Side-chain preferences of a minibinder against a DUF4440 protein

The starting design is a helical minibinder of 78 residues that lays its first and third helices against a DUF4440 domain-containing protein from Pseudomonadota. All structures and binding effects described here are computed, not measured, and may be mistaken.

Target sequence: METEVRTLFERYERLFRQALAGEADMDEVASLYASDVIAASPAGVMSGKNDQQLRNVMAQGYAHYRDIGTRRMRIRDIRVAPIDGLHCMASVAWTATYARDDLAETAIDFEVHYLVQVRDGEARVFGWVSGDEQALLKRHGVV

Starting design: MASKQLLPIFFKYLKVLDDNAGLTKKEKRKIAKIVEKDAKKTLEKNGFSKKLAKKLSKNFIENVFEDFLAASSSDDDN

The predicted pose of the binder on its target:
Amino acid sequence: METEVRTLFERYERLFRQALAGEADMDEVASLYASDVIAASPAGVMSGKNDQQLRNVMAQGYAHYRDIGTRRMRIRDIRVAPIDGLHCMASVAWTATYARDDLAETAIDFEVHYLVQVRDGEARVFGWVSGDEQALLKRHGVV
Amino acid sequence: MASKQLLPIFFKYLKVLDDNAGLTKKEKRKIAKIVEKDAKKTLEKNGFSKKLAKKLSKNFIENVFEDFLAASSSDDDN
Repeated sequence: METEVRTLFERYERLFRQALAGEADMDEVASLYASDVIAASPAGVMSGKNDQQLRNVMAQGYAHYRDIGTRRMRIRDIRVAPIDGLHCMASVAWTATYARDDLAETAIDFEVHYLVQVRDGEARVFGWVSGDEQALLKRHGVV
Repeated sequence: MASKQLLPIFFKYLKVLDDNAGLTKKEKRKIAKIVEKDAKKTLEKNGFSKKLAKKLSKNFIENVFEDFLAASSSDDDN
């Protein structure tokens, strides 16, 4: 379980790096997720299907990250808390780095908590809980 | 996830578009304008500036609208 989950987030970090360079394979990005997902934050709880429209919106999200000057998205730590034989919560500590012509290099630490299912040796995210990203970016002067 | 805040906000609007996939192209264009306007307001309520909310809501529609319209054009030889 822990090995499959660490491999999943290593893939996620690599794909994020590729997406920031404008080179992401959106089918490979979609493979990080189950067929259905739930996202929660202070803005609410929403569900979605892992379909082509989700891939289109994810690509828009990566483009937005490029537009605000995201340079790197790196994992600092992964803590895996088993729930049962198939499921765990992965608490991932991230550092995002931003820079633009009008913004000196700025690093922001944050955490996201992911619900992960491991089936047949393959891990997929089926949900996550995050903080108020826009408020965090504002506090650091990124937006 | 690409954006932890943007993607959940747009899940709502992907659902609205999917629920209206059976409409005519004219009605779909109308729905898309309503969705764009509502998404902009929702982004503003979630701390996005008016300028950024306008850009993101427009980009959302531009990124999904061709597929939304094409769902009603099944009588072509595709």

The binder's N-terminal residues reach in among target Tyr12, Tyr33, Tyr65 and Glu133. Its first helix covers a largely nonpolar surface that includes target Ala39, Met46, Leu54, Val57, Met58 and Trp128, while its third runs along the target helix bearing Gln53, Gln60 and His64. Each design below is made from, and compared with, the best one so far, called the parent sequence. Mutations always refer to the binder.

The first design combines Leu6Phe and Leu14Glu in the first helix, where Leu6 touches target His64 and Leu14 touches target Gln53 and Val57. It ranks far lower, and the model cannot place it reliably. A charge beside a nonpolar patch, a bulky ring at position 6, or both could be responsible.

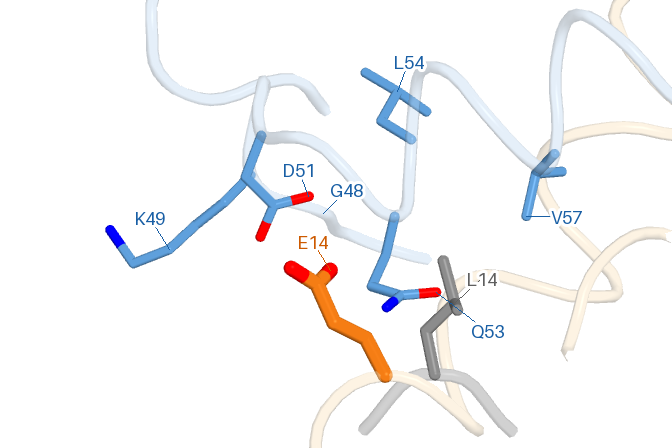
Leu14Glu near target Gln53, Leu54 and Val57, with the old side chain gray, the new one orange and target residues blue. Here and below, any dashes link polar atoms that lie close in one sampled model; the discussion ignores those that don't recur across predictions.

Pro8Gly replaces a first-helix proline that rests against target Ala39 and Met46. The mutation is predicted to stabilize the complex and enters the parent sequence. Glycine only grazes those residues, but the binder's N-terminus rearranges: Ser3 and Lys4 gain hydrogen bonds to target Tyr65 and Tyr12, respectively, and Met1 shifts toward target Phe110. Removing the ring may let the helix settle more comfortably.

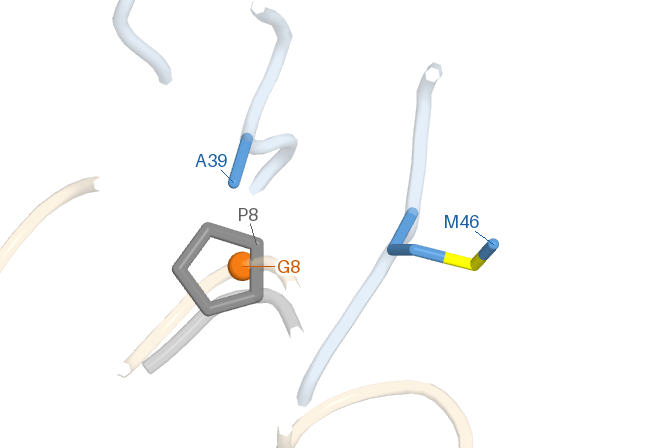
Pro8Gly beside target Ala39 and Met46.

Gly8Val puts a branched side chain at the same site, where glycine hardly meets target Ala39 and Met46. This design underperforms in silico. Valine contacts both, as well as target Ala43 and Gly44, so more contact is not necessarily favorable. Space here is probably tight.

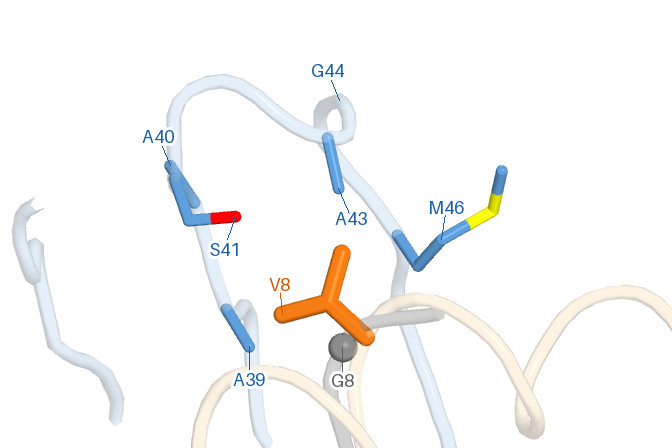
Gly8Val with target Ala39, Ala43, Gly44 and Met46.

Lys12Gln changes a first-helix residue lying against target Met46, and the accompanying Asn46Asp changes a second-helix residue at the fringe of target Ala43, Asp132 and Gln134. The predicted effect is negative. Both positions keep their contacts, which leaves the result unexplained, although the new aspartate might be repelled by target Asp132.

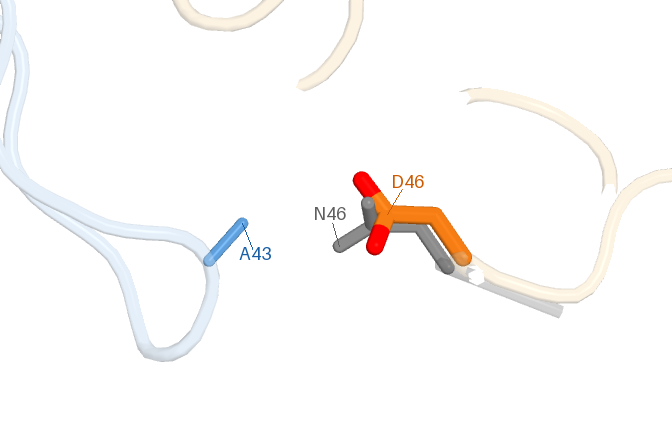
Asn46Asp near target Ala43.

Phe11Met is paired with Asn59Asp. In the first helix, Phe11 spans a patch including target Val37, Ala39, Met46, Leu54 and Trp128, while Asn59 in the third meets target Gln60. The design ranks higher, and both mutations are carried forward. Met11 covers a smaller part of the patch and Asp59 stays against target Gln60, to which binder Asn63 now hydrogen bonds. Flexible methionine may fit more easily than a rigid ring, but neither mutation can be credited alone.

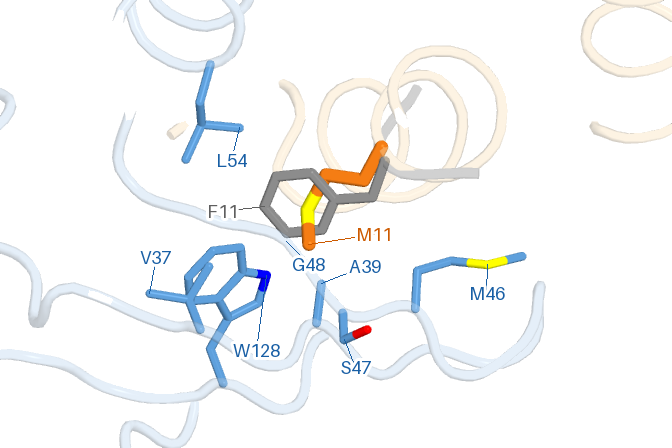
Phe11Met among target Val37, Ala39, Met46, Leu54 and Trp128.

Leu14Ile reshapes a side chain that contacts target Gln53, Leu54 and Val57. The predicted effect is about neutral, and the parent sequence keeps leucine. Isoleucine retains the first two contacts and loses the third, suggesting some tolerance for nonpolar side chains of this size.

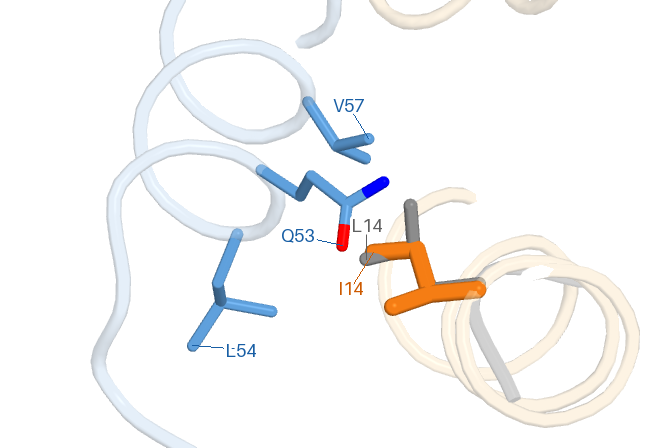
Leu14Ile beside target Gln53, Leu54 and Val57.

Met1Trp enlarges the N-terminal residue, which in this parent sequence only brushes target Glu133 and an aromatic cluster including Tyr12, Phe16 and Tyr65. The result is a poorer predicted binder. Tryptophan lies against target Tyr65, Phe110 and Glu133, with a backbone hydrogen bond to the glutamate. These added contacts do not account for the decline.

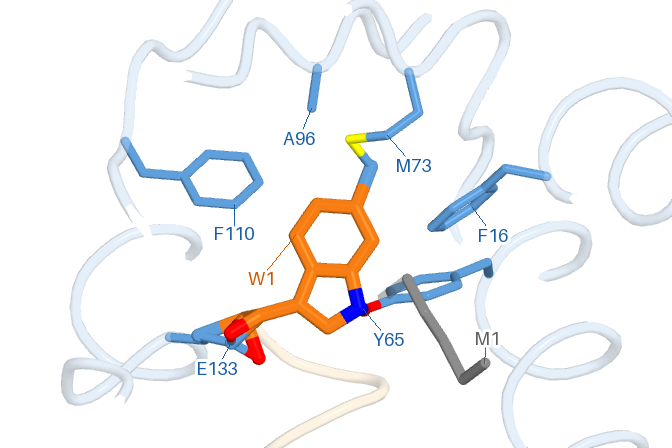
Met1Trp near target Tyr65, Phe110 and Glu133, with the old binder laid onto the new pose.

Gln5Lys alters a first-helix residue that hydrogen bonds to target Asp132 and the backbone of target Gln134. It is predicted to destabilize the complex. Lysine forms a salt bridge with that aspartate but gives up the bond to target Gln134. A neutral amide, able both to donate and to accept hydrogen bonds, seems the closer match.

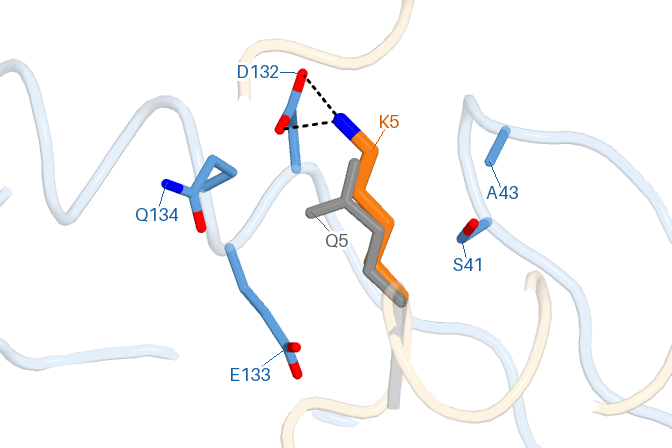
Gln5Lys with target Ala43, Asp132, Glu133 and Gln134.

Asp67Leu removes a third-helix charge that makes only glancing contact with target Gln52, Gln53 and Asn56. The design outperforms the parent sequence in silico by a large margin and replaces it. Leucine settles against both glutamines, and binder Val64 gains a backbone hydrogen bond to target Gln53. Leucine probably covers the glutamines' methylene groups without the cost of stripping water from a carboxylate.

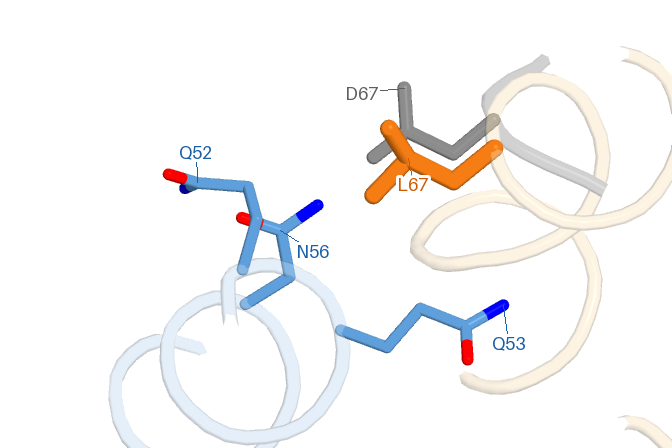
Asp67Leu beside target Gln52, Gln53 and Asn56.

Gln5His and Phe48Asn change two residues that meet target Gln134: Gln5 bonds to its backbone and to target Asp132, and Phe48 leans on it from a binder loop. The design ranks lower. His5 loses both bonds, though it makes a backbone hydrogen bond to target Glu133, and Asn48 bonds to target Gln134. Binder Leu7 and Met11 also shed nonpolar contacts, so the new polar links may be insufficient compensation.

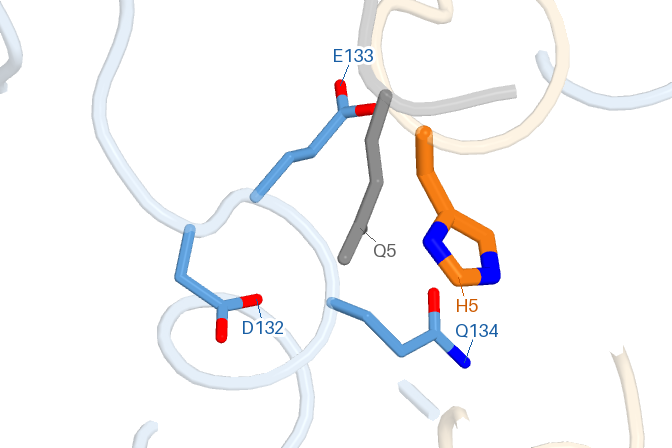
Gln5His with target Asp132, Glu133 and Gln134.

Phe10Glu replaces a first-helix ring that covers target Val57. The predicted effect is negative. Glutamate still reaches the valine, but binder Phe60 loses its backbone hydrogen bond to target Gln60. A carboxylate is presumably a poor partner for this nonpolar spot.

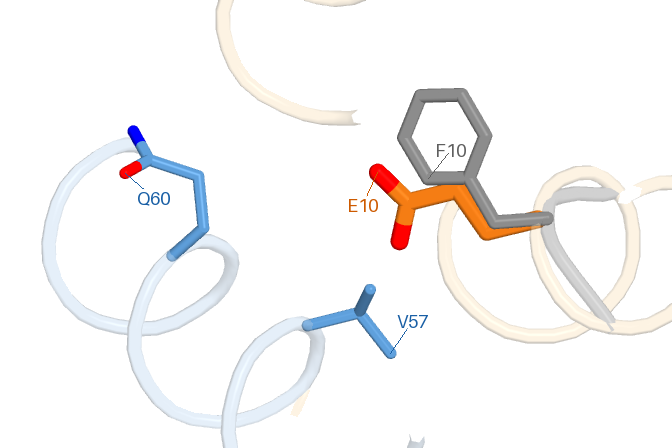
Phe10Glu near target Val57 and Gln60.

Phe10Tyr adds a hydroxyl to the same ring over target Val57. This design underperforms in silico. Tyrosine keeps that contact and hydrogen bonds to target Gln60, but binder Met1, Ser3 and Leu7 lose contact with target Glu133, Gly61 and Leu54, respectively. Together with the glutamate result, this suggests that position 10 favors a wholly nonpolar side chain.

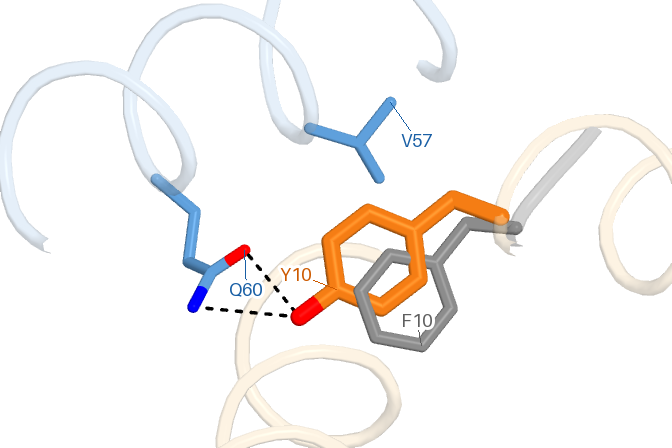
Phe10Tyr near target Val57 and Gln60.

Leu7Phe and Gly8Asp enlarge neighbors in the first helix. Leu7 nestles among target Leu54, Val57, Met58 and Trp128, and Gly8 skims target Ala39 and Met46. The pair is predicted to destabilize the complex. Phe7 no longer reaches target Val57 and Asp8 hydrogen bonds to target Trp128, while binder Ser3 leaves target Gly61 and Tyr65. Crowding would fit the results for proline and valine at position 8, though either mutation could be the cause.

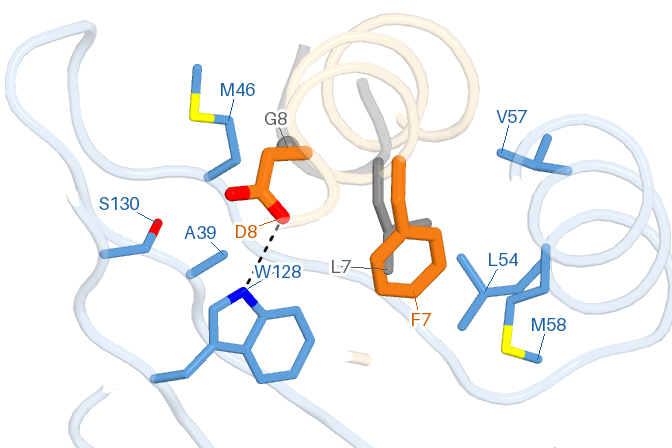
Leu7Phe and Gly8Asp with target Ala39, Leu54, Val57, Met58 and Trp128.

Ser3Lys lengthens a small residue that sits against target Gly61 and Tyr65, just ahead of the binder's first helix. The design is a far poorer predicted binder. No dependable binding geometry emerges, so its contacts cannot be read, but there may be no room for a long, charged side chain.

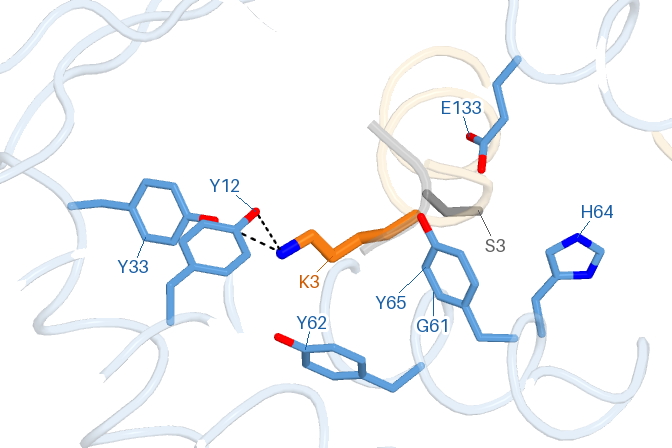
Ser3Lys among target Gly61, Tyr62, His64 and Tyr65.

Leu6His places a polar ring where leucine touches target His64. It ranks lower. The new histidine contacts target Gly61 instead, and binder Met1 moves from target Phe110 and Glu133 toward Tyr12, Tyr33 and Met58. An aliphatic side chain may sit better against target His64, which is also compatible with the design containing Leu6Phe.

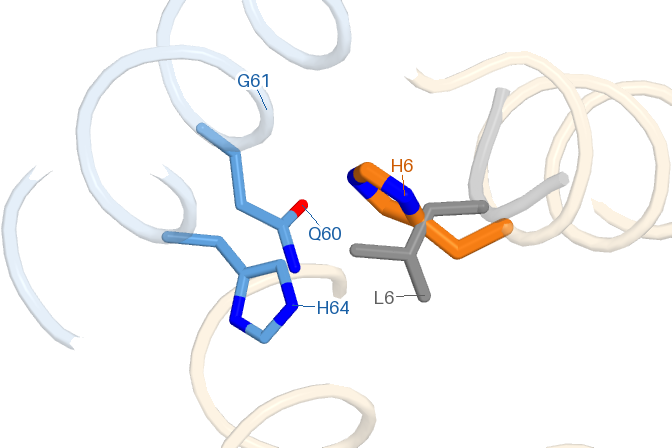
Leu6His beside target Gln60, Gly61 and His64.

Lys4Ser and Phe48Thr shorten two side chains. At the start of the first helix, Lys4 hydrogen bonds to target Tyr12 and Tyr33 and lies along target Trp128, while Phe48 touches target Gln134. The predicted effect is negative. Both replacements make only faint contact, and the tyrosine bonds disappear. Lost reach is the likely cause, though its cost cannot be divided between the sites.

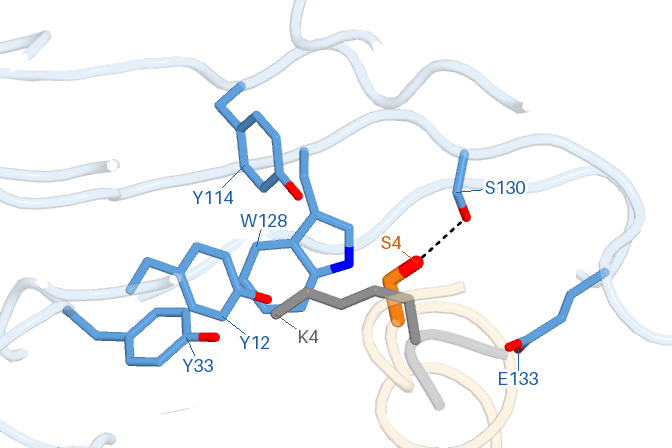
Lys4Ser with target Tyr12, Tyr33, Trp128 and Glu133.

Met1Asn is combined with Leu56Ile. In the parent sequence, Met1 contacts target Phe110 and Glu133, and Leu56 in the third helix touches target His64 and makes a backbone hydrogen bond to target Gln60. The design underperforms in silico. Asn1 moves to hydrogen bond with target Tyr12 and Tyr33, and Ile56 keeps the backbone bond but loses the histidine. Lost packing at either site may outweigh the new bonds.

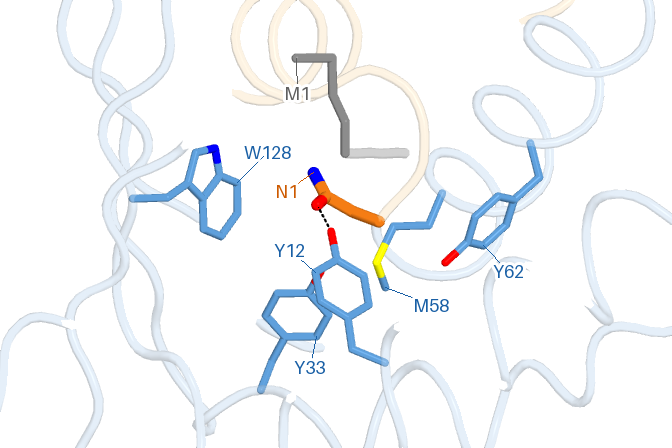
Met1Asn near target Tyr12, Tyr33 and Met58, with the old binder laid onto the new pose.

The best design overall carries Pro8Gly, Phe11Met, Asn59Asp and Asp67Leu. It ranks far higher than the starting design, and its interface is predicted with confidence.

Final design: MASKQLLGIFMKYLKVLDDNAGLTKKEKRKIAKIVEKDAKKTLEKNGFSKKLAKKLSKDFIENVFELFLAASSSDDDN

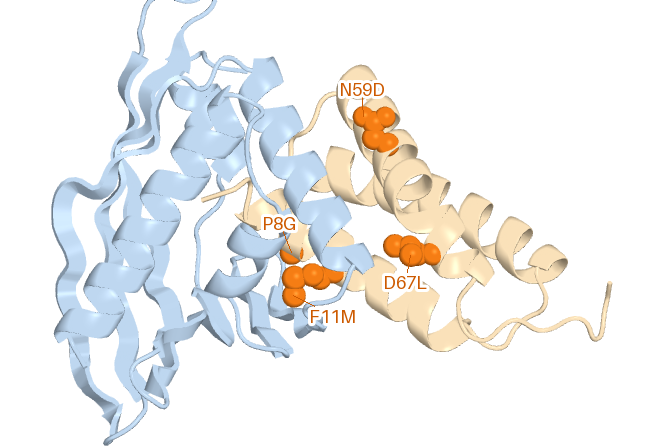
The final complex, with the target pale blue, the binder pale orange and side chains that differ from the start as orange spheres.

For this target, the predictions favor a nonpolar face on the binder's first helix: Leu6 against target His64, and Leu7, Phe10, Met11 and Leu14 across the surface formed by target Met46, Leu54, Val57, Met58 and Trp128. Isoleucine serves about equally at position 14, and the support for Met11 comes only in combination with Asp59. On the third helix, leucine is strongly preferred to aspartate at position 67, opposite target Gln52 and Gln53.

The predictions also favor small residues at binder positions 3 and 8, namely serine and glycine. The preferred polar anchors are binder Gln5, which bridges target Asp132 and Gln134, and, on the evidence of a paired change, Lys4, which reaches target Tyr12 and Tyr33. They argue against added bulk at positions 1, 3 and 8, polar groups at positions 6 and 10, and trading established contacts for a new hydrogen bond or salt bridge.